Antibody designs against a ChrR cupin-like domain-containing protein from Bacillales

Target: MTRPEIEFTHFEEFEAEQIPGSTKGRTQRVISKDEETGDFVRVSEFPPGVDTSEEGVQVHDYWEELYIIEGSVIDLELNKEFTAGMVASRPPGMKHGPWKSPNGCKMFEVVYYK

Starting antibody Fv, numbered sequentially along each chain: VH: QVQLVQSGAEVKKPGSSVKVSCKASGGAFRRRVISWVRQAPGQGLEWMGWISFVIQITNYAQKFQGRVIITADESSNTAYMELNSLKSEDTAVYYCAKLEHEPGLPSPFYNLLALDIWGQGTMVTVSS VL: DIVLTQTPLSLPVSLGDQASISCRSSQSLLYDDGNTYLHWYLQKPGQSPKLLIYKASKRASGVPDRFSGSGSGTDFTLKISRVEAEDLGVYFCSQSIHKSPITFGAGTKLELK

Backbone model:
Amino acid sequence: MTRPEIEFTHFEEFEAEQIPGSTKGRTQRVISKDEETGDFVRVSEFPPGVDTSEEGVQVHDYWEELYIIEGSVIDLELNKEFTAGMVASRPPGMKHGPWKSPNGCKMFEVVYYK
Amino acid sequence: QVQLVQSGAEVKKPGSSVKVSCKASGGAFRRRVISWVRQAPGQGLEWMGWISFVIQITNYAQKFQGRVIITADESSNTAYMELNSLKSEDTAVYYCAKLEHEPGLPSPFYNLLALDIWGQGTMVTVSS
Amino acid sequence: DIVLTQTPLSLPVSLGDQASISCRSSQSLLYDDGNTYLHWYLQKPGQSPKLLIYKASKRASGVPDRFSGSGSGTDFTLKISRVEAEDLGVYFCSQSIHKSPITFGAGTKLELK
């Protein structure tokens, strides 16, 4: 098993990197990753002013669990703002986005494949 | 390690159809997306399209739009490529290939992925 | 569609030689996420293609370090530092940049003199 033990560690100690495929400056800090399955845990950020309209509505083949740590995102299809403390649980095939985040947003995310 | 095993060679007449199967077995098949690529004798490689098993969406190359139907049966881990209205220039080896696994990548970006595991190929010969 | 032009089309070598294969793209393959979406495949005689290099310079699992990829934008090179008999075959470059159909170069045949 390749995943290390990680006790409470401030998430900013993990290196920020650009999210693959994203063109809008969104970043992630991968906390833990299973190299065999591709399951991972990350903190992701929308920098202030992000607009992902050009990426369109997204659909993916994995489960995604989310908690908004701070800030907010606006779902442009639903025309609804989601703010800190809110959670989402997205099964494969669930449509979501595109997004705006005028003031930025940080999220805790768990991605897994069943 | 995932393996892709394709159905056997076929000889077809012009105007007919062919359906090639591609079964994934062994190992973890996490990125359940299969692409189809063909290679005519003495020629290069030509991408035809892909399908996601899990979310059941397809993307076809414009050249084949209307003639190709790609399907997937998640329960048997088998993808199929059907090519209709066959012509002699459709004589080729048809390969299935698995997209590389990029964790967290949503479907609009699947085209970005390389083809990391290939099936053995299926020769389809179209002649009168 | 993005056209990939490979040179040379045929590359005769002796075992132990260094080999260099070029791929030029009609459009930049650098994507806004900072990645370059050019890949290299080897098709040995009678076999299906095998991924060697992805995203211009990253070796696929199990690929020996004598293979290296380089380049950016539109001009790319695959190098083999010391050709071995198992390296003979046809090398294809491929691009997979977002919103374009996947295309392949015509191939470079690496063969013994």

All structures and effects here are computed, not measured, and come from comparing modelled interfaces.

Q: VH Val54 rests on target Asp61 and Pro92, while VH His101 touches Tyr113 and hydrogen-bonds to Thr37's backbone. What do threonine in place of Val54 and phenylalanine in place of His101 do?

A: Predicted binding is stronger, and this variant becomes the parent. Thr54 keeps valine's contacts. Phe101 gives up the hydrogen bond but lies against target Gly38 and Tyr113, perhaps a good surface for a nonpolar ring.

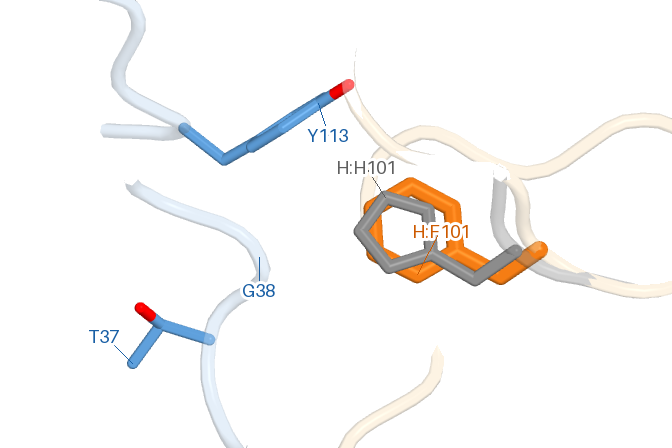
Phenylalanine in place of VH His101 near target Thr37, Gly38 and Tyr113, with the old side chain gray, the new orange and target residues blue. Throughout, dashed lines are the polar contacts of just the one model drawn; a bond that most other predictions lack is treated as absent in the text.

Q: VH Gly104's backbone hydrogen-bonds to target Tyr62 and Tyr113, VH Phe109 touches Gly21 and Glu55, and VL Tyr31 bonds to Gly21's backbone. What about serine, valine and phenylalanine in their respective places?

A: The modelled interaction gets weaker. Ser104 meets target Pro20 and Phe40 but loses both hydrogen bonds, Val109 only grazes Gly21, and Phe31 loses its bond too. Any of these could contribute.

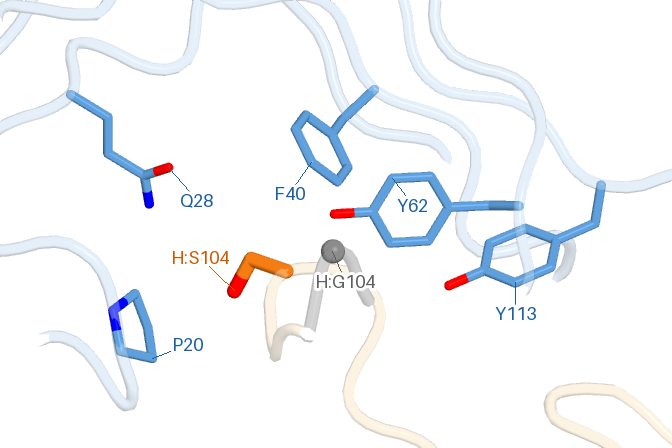
Serine in place of VH Gly104, with target Pro20, Phe40, Tyr62 and Tyr113.

Q: VH Arg31 brushes target Asp61 and Tyr113, VL Tyr31 meets Gly21 and Thr23, and VL Gly34 grazes Gln18. How do threonine, tryptophan and leucine fare in their respective places?

A: Predicted binding is essentially unchanged, so the parent stays. Thr31 makes no lasting contact, Leu34 remains peripheral, and Trp31 preserves the hydrogen bond to target Gly21, which may explain the tolerance.

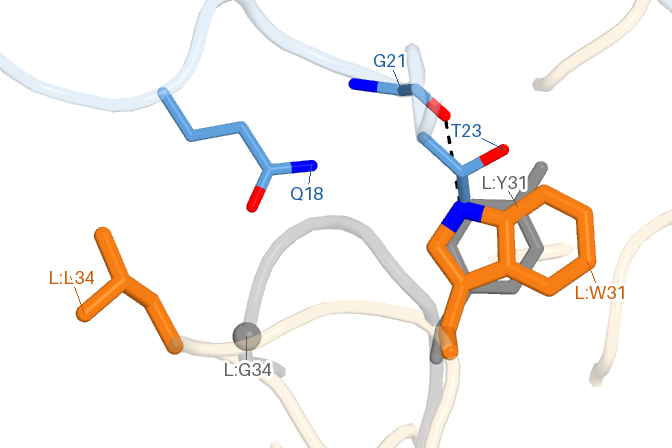
Tryptophan and leucine in place of VL Tyr31 and Gly34, near target Gln18, Gly21 and Thr23.

Q: VH Gly104 bonds to the two target tyrosines, VL Asp32 to Gln18, and VL Asp33 to Gly21. What follows from phenylalanine in place of Gly104, leucine in place of Asp32 and asparagine in place of Asp33?

A: A large predicted loss, with no reliable placement of the antibody. As serine also disrupted position 104, there may be little room for a side chain, though the VL swaps could contribute.

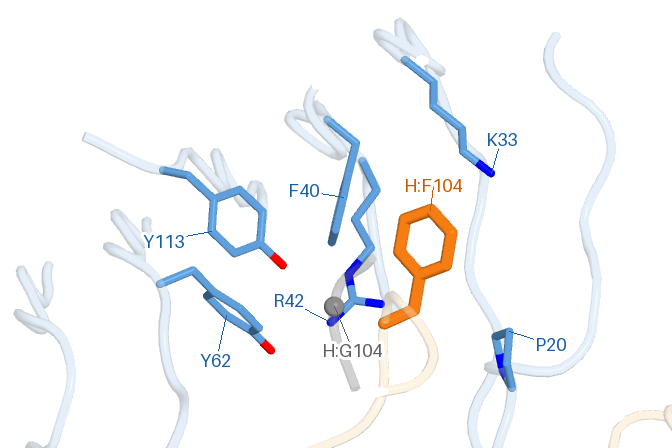
Phenylalanine in place of VH Gly104, among target Phe40, Tyr62 and Tyr113.

Q: In CDR-H3, VH Pro106 and Pro108 touch target Gln58, and VH Ser107 hydrogen-bonds to Val59. What happens with aspartate in place of Pro106, alanine in place of Ser107 and isoleucine in place of Pro108?

A: This variant is much more likely to bind, by the model, and is the new parent. Asp106 hydrogen-bonds to target Gln58 and Tyr62, Ala107 keeps the backbone pairing with Val59, and Ile108 reaches Glu55. The added polar contacts and packing plausibly outweigh the hydrogen bonds lost at VL Asp32 and Asp33.

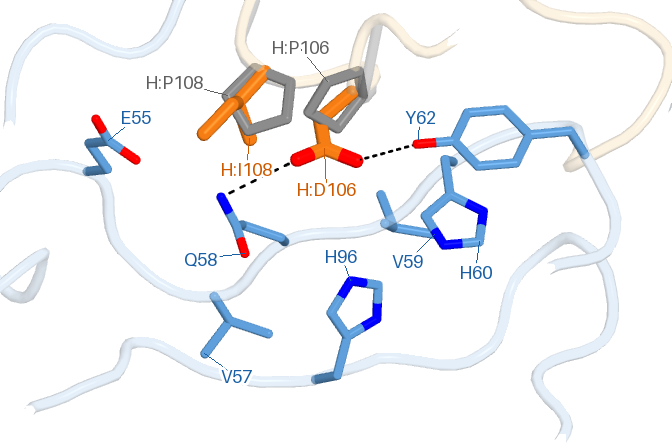
Aspartate and isoleucine in place of VH Pro106 and Pro108, near target Glu55, Gln58 and Tyr62.

Q: VH Ser52 grazes target Asp61, while VH Phe29 and Glu100 make no lasting contact. What about aspartate in place of Ser52, tyrosine in place of Phe29 and methionine in place of Glu100?

A: It is a predicted gain, and all three swaps carry forward. Tyr29 and Met100 stay off the target, and VH Ile57 now touches target Val59. Asp52 sits against target Asp61, where like charges should repel, so the contacts do not readily explain the result.

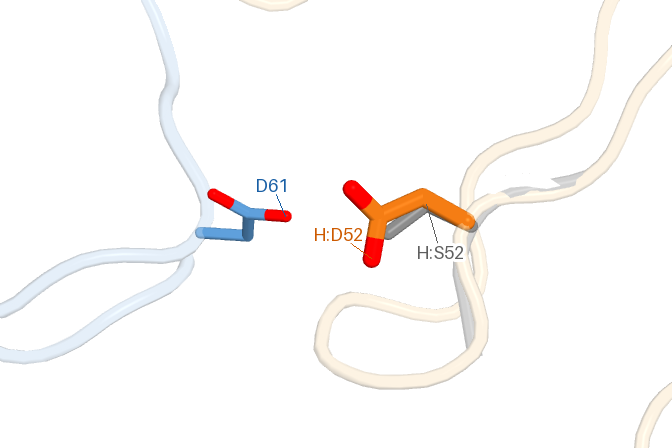
Aspartate in place of VH Ser52, beside target Asp61.

Q: VH Asp52 adjoins target Asp61, VH Ile55 nestles against His60, Asp61, Pro92 and Gly93, and VH Phe101 covers Gly38 and Tyr113. What if they become serine, phenylalanine and isoleucine, respectively?

A: Predicted binding is far weaker, and no dependable complex emerges. A ring may crowd position 55, or position 101 may need one, but neither idea is tested alone.

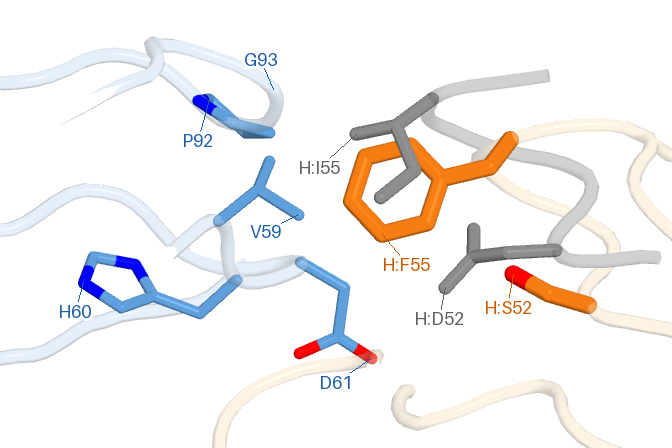
Phenylalanine and serine in place of VH Ile55 and Asp52, near target His60, Asp61 and Pro92.

Q: VH Asp106 hydrogen-bonds to target Gln58. What comes of serine in its place, with phenylalanine in place of VH Asp52, beside target Asp61, and leucine in place of VH Phe101, on target Tyr113?

A: The modelled interaction gets much weaker, with the binding position uncertain. Both variants lacking a ring at 101 fare poorly, but both also replace Asp52, leaving the cause open.

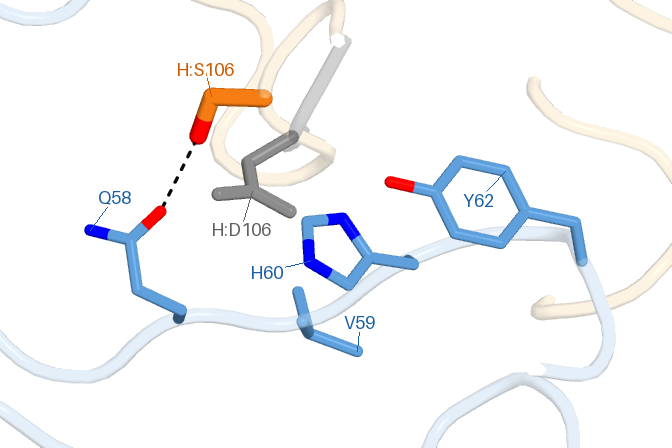
Serine in place of VH Asp106, near target Gln58, His60 and Tyr62.

Q: VH Ile55 spans target His60, Asp61, Pro92 and Gly93, and VH Phe109 covers Gly21, Ser22 and Glu55. How does a variant fare with leucine in place of Ile55 and isoleucine in place of Phe109?

A: By the model, it is far less likely to bind. Leu55 gains target Val59 but leaves Pro92 and Gly93, while Ile109 retains only Gly21. Both swaps stay hydrophobic, suggesting that shape and reach matter.

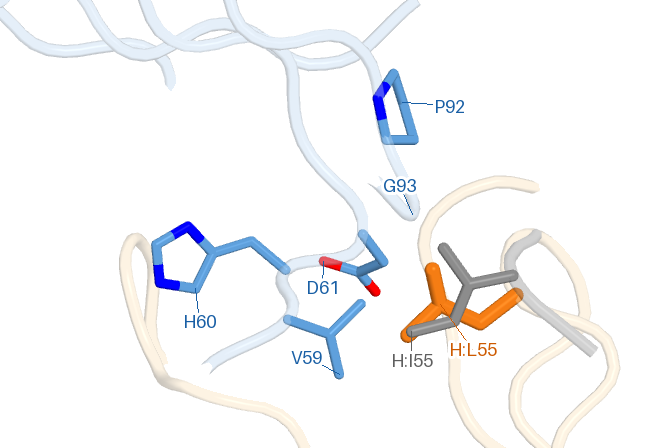
Leucine in place of VH Ile55, with target Val59, His60, Asp61, Pro92 and Gly93.

Q: VH Arg30 hydrogen-bonds to the backbone of target Lys114, and VL Ser100 has no lasting contact. What do glycine in place of Arg30 and tyrosine in place of Ser100 do?

A: The modelled interaction holds about level, and the parent is retained. Gly30 merely brushes target Asp61 and Tyr113, and Tyr100 stays clear. The lost bond to the target's last residue seems dispensable.

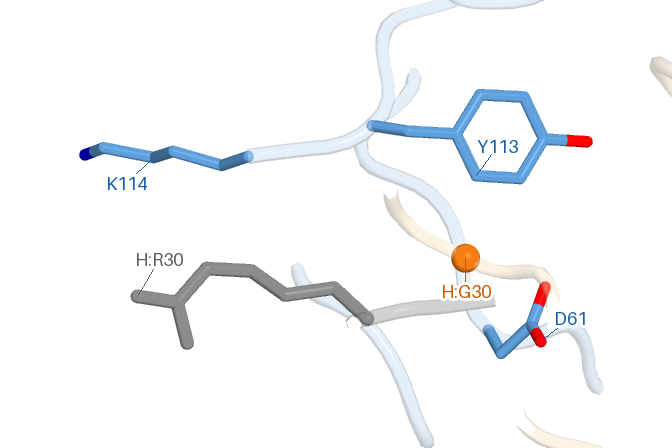
Glycine in place of VH Arg30, near target Asp61, Tyr113 and Lys114.

Q: VH Asp52 neighbours target Asp61, VH Leu105 touches Pro20, and VH Phe109 covers Gly21, Ser22 and Glu55. What about serine, phenylalanine and aspartate in their respective places?

A: The predicted loss is large, and the antibody shifts on the target. Ser52 only grazes Asp61, Phe105 adds Gly21, and Asp109 loses contact. VH Asp106 gains a salt bridge to target Arg26, but VH Gly104 loses its bond to Tyr62. Putting an acid where a ring met target Glu55 is one plausible cause.

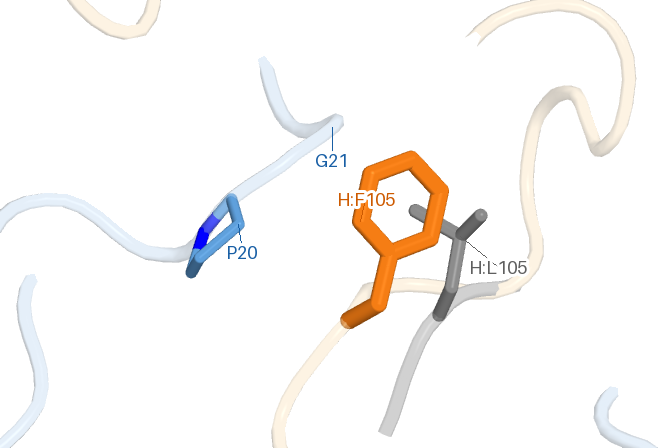
Phenylalanine in place of VH Leu105, beside target Pro20 and Gly21.

Q: VH Pro103 rests against target Lys33, Gly38 and Phe40, and VH Asp52 against Asp61. What happens with glycine in place of Pro103 and asparagine in place of Asp52?

A: Predicted binding falls sharply. Asn52 hydrogen-bonds to target Asp61, which looks favorable, but Gly103 makes only glancing contacts. Losing proline's packing and stiffness may be the greater cost.

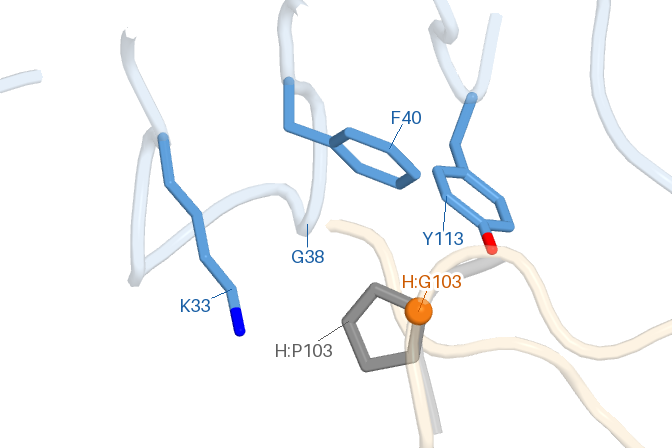
Glycine in place of VH Pro103, near target Lys33, Gly38 and Phe40.

Q: VH Ile57 touches target Val59, VH Pro103 meets Lys33, Gly38 and Phe40, and VH Phe109 covers Gly21, Ser22 and Glu55. What if arginine, tyrosine and isoleucine take their respective places?

A: The model makes binding much less likely. Arg57 hardly reaches Val59, and Ile109 again keeps only Gly21. Tyr103 retains proline's partners, yet neighbouring VH Gly104 loses both hydrogen bonds, hinting that proline sets the loop's shape.

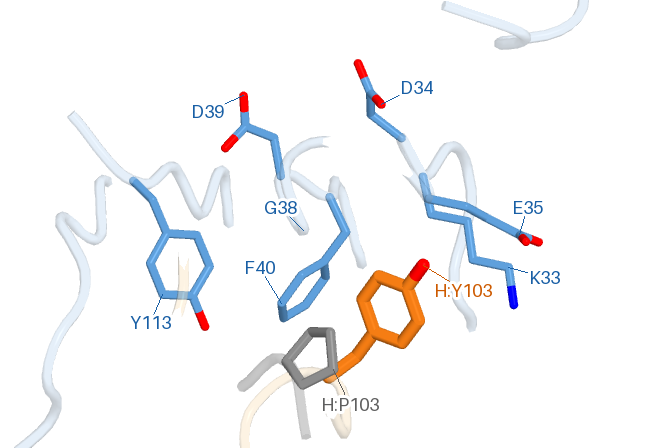
Tyrosine in place of VH Pro103, among target Lys33, Gly38, Phe40 and Tyr113.

Q: VH Asp106 hydrogen-bonds to target Gln58, VH Tyr110 bonds to Asp61, and VL Asp32 touches Thr23. How do asparagine, proline and glutamate fare in their respective places?

A: The modelled interaction weakens greatly. Asn106 only touches target His60, and Pro110 grazes Gly21, so both hydrogen bonds vanish. Glu32 gains a backbone bond to target Gln18 but approaches the like-charged Glu54. The lost bonds and the repulsion could each contribute.

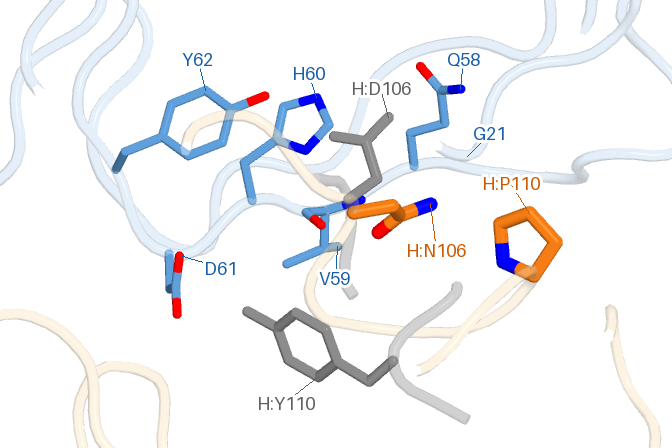
Asparagine and proline in place of VH Asp106 and Tyr110, near target Gln58, His60 and Asp61.

Q: VH Asp52 adjoins target Asp61, VH Asp106 bonds to Gln58, and VL Ile97 has no lasting contact. What about asparagine, proline and leucine in their respective places?

A: This brings a large predicted loss. Asn52 hydrogen-bonds to target Asp61, Leu97 stays clear, and Pro106 touches Gln58 without bonding. That supports a role for Asp106, although both variants with Asn52 lose heavily.

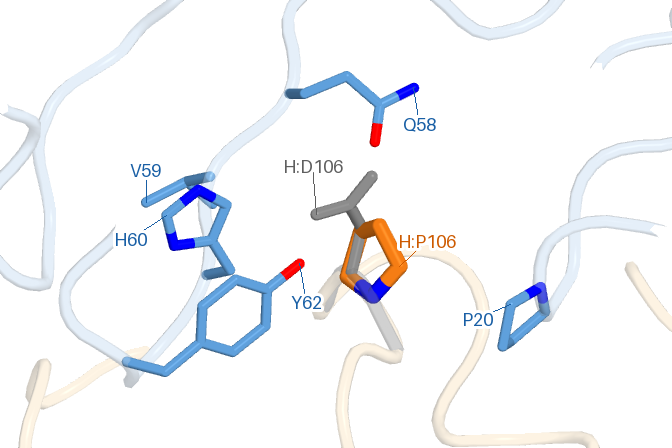
Proline in place of VH Asp106, near target Gln58, His60 and Tyr62.

The best design is the remaining parent, with VH Tyr29, Asp52, Thr54, Met100, Phe101, Asp106, Ala107 and Ile108 and an unchanged VL. Its interface is modelled with confidence, and its predicted binding is far stronger than at the start.

Final sequence: VH: QVQLVQSGAEVKKPGSSVKVSCKASGGAYRRRVISWVRQAPGQGLEWMGWIDFTIQITNYAQKFQGRVIITADESSNTAYMELNSLKSEDTAVYYCAKLMFEPGLDAIFYNLLALDIWGQGTMVTVSS VL: DIVLTQTPLSLPVSLGDQASISCRSSQSLLYDDGNTYLHWYLQKPGQSPKLLIYKASKRASGVPDRFSGSGSGTDFTLKISRVEAEDLGVYFCSQSIHKSPITFGAGTKLELK

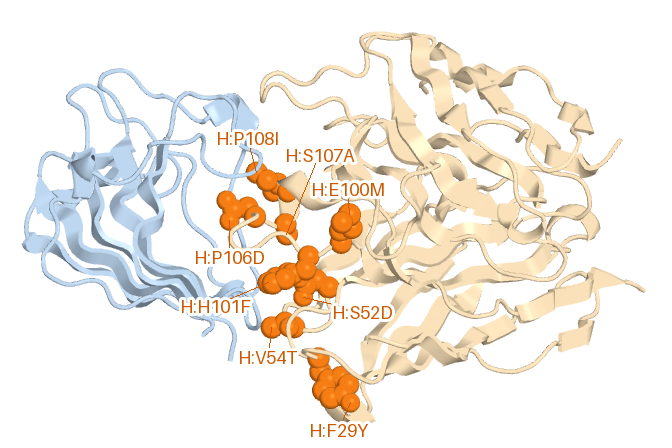
The final complex, with the target pale blue, the antibody pale orange and changed side chains as orange spheres.

The predictions favor an interface carried by CDR-H3, though no swap is tested alone. In VH, that means phenylalanine at 101 against target Tyr113, proline at 103 against Phe40, and glycine at 104 bonding to Tyr62 and Tyr113. They also favor aspartate at 106 for target Gln58, backbone pairing of 107 with Val59, isoleucine at 108 and a ring at 109 reaching Glu55, and tyrosine at 110 for Asp61.

In CDR-H2, they favor isoleucine at VH 55 against target Pro92 and Gly93 and, for unclear reasons, aspartate at 52. VL 31 seems to suit an aromatic hydrogen-bond donor for target Gly21, while VH 30 and 31 appear tolerant. The predictions argue against adding a side chain at VH 104, removing the rings at 101 or 109, or replacing Pro103 or Asp106.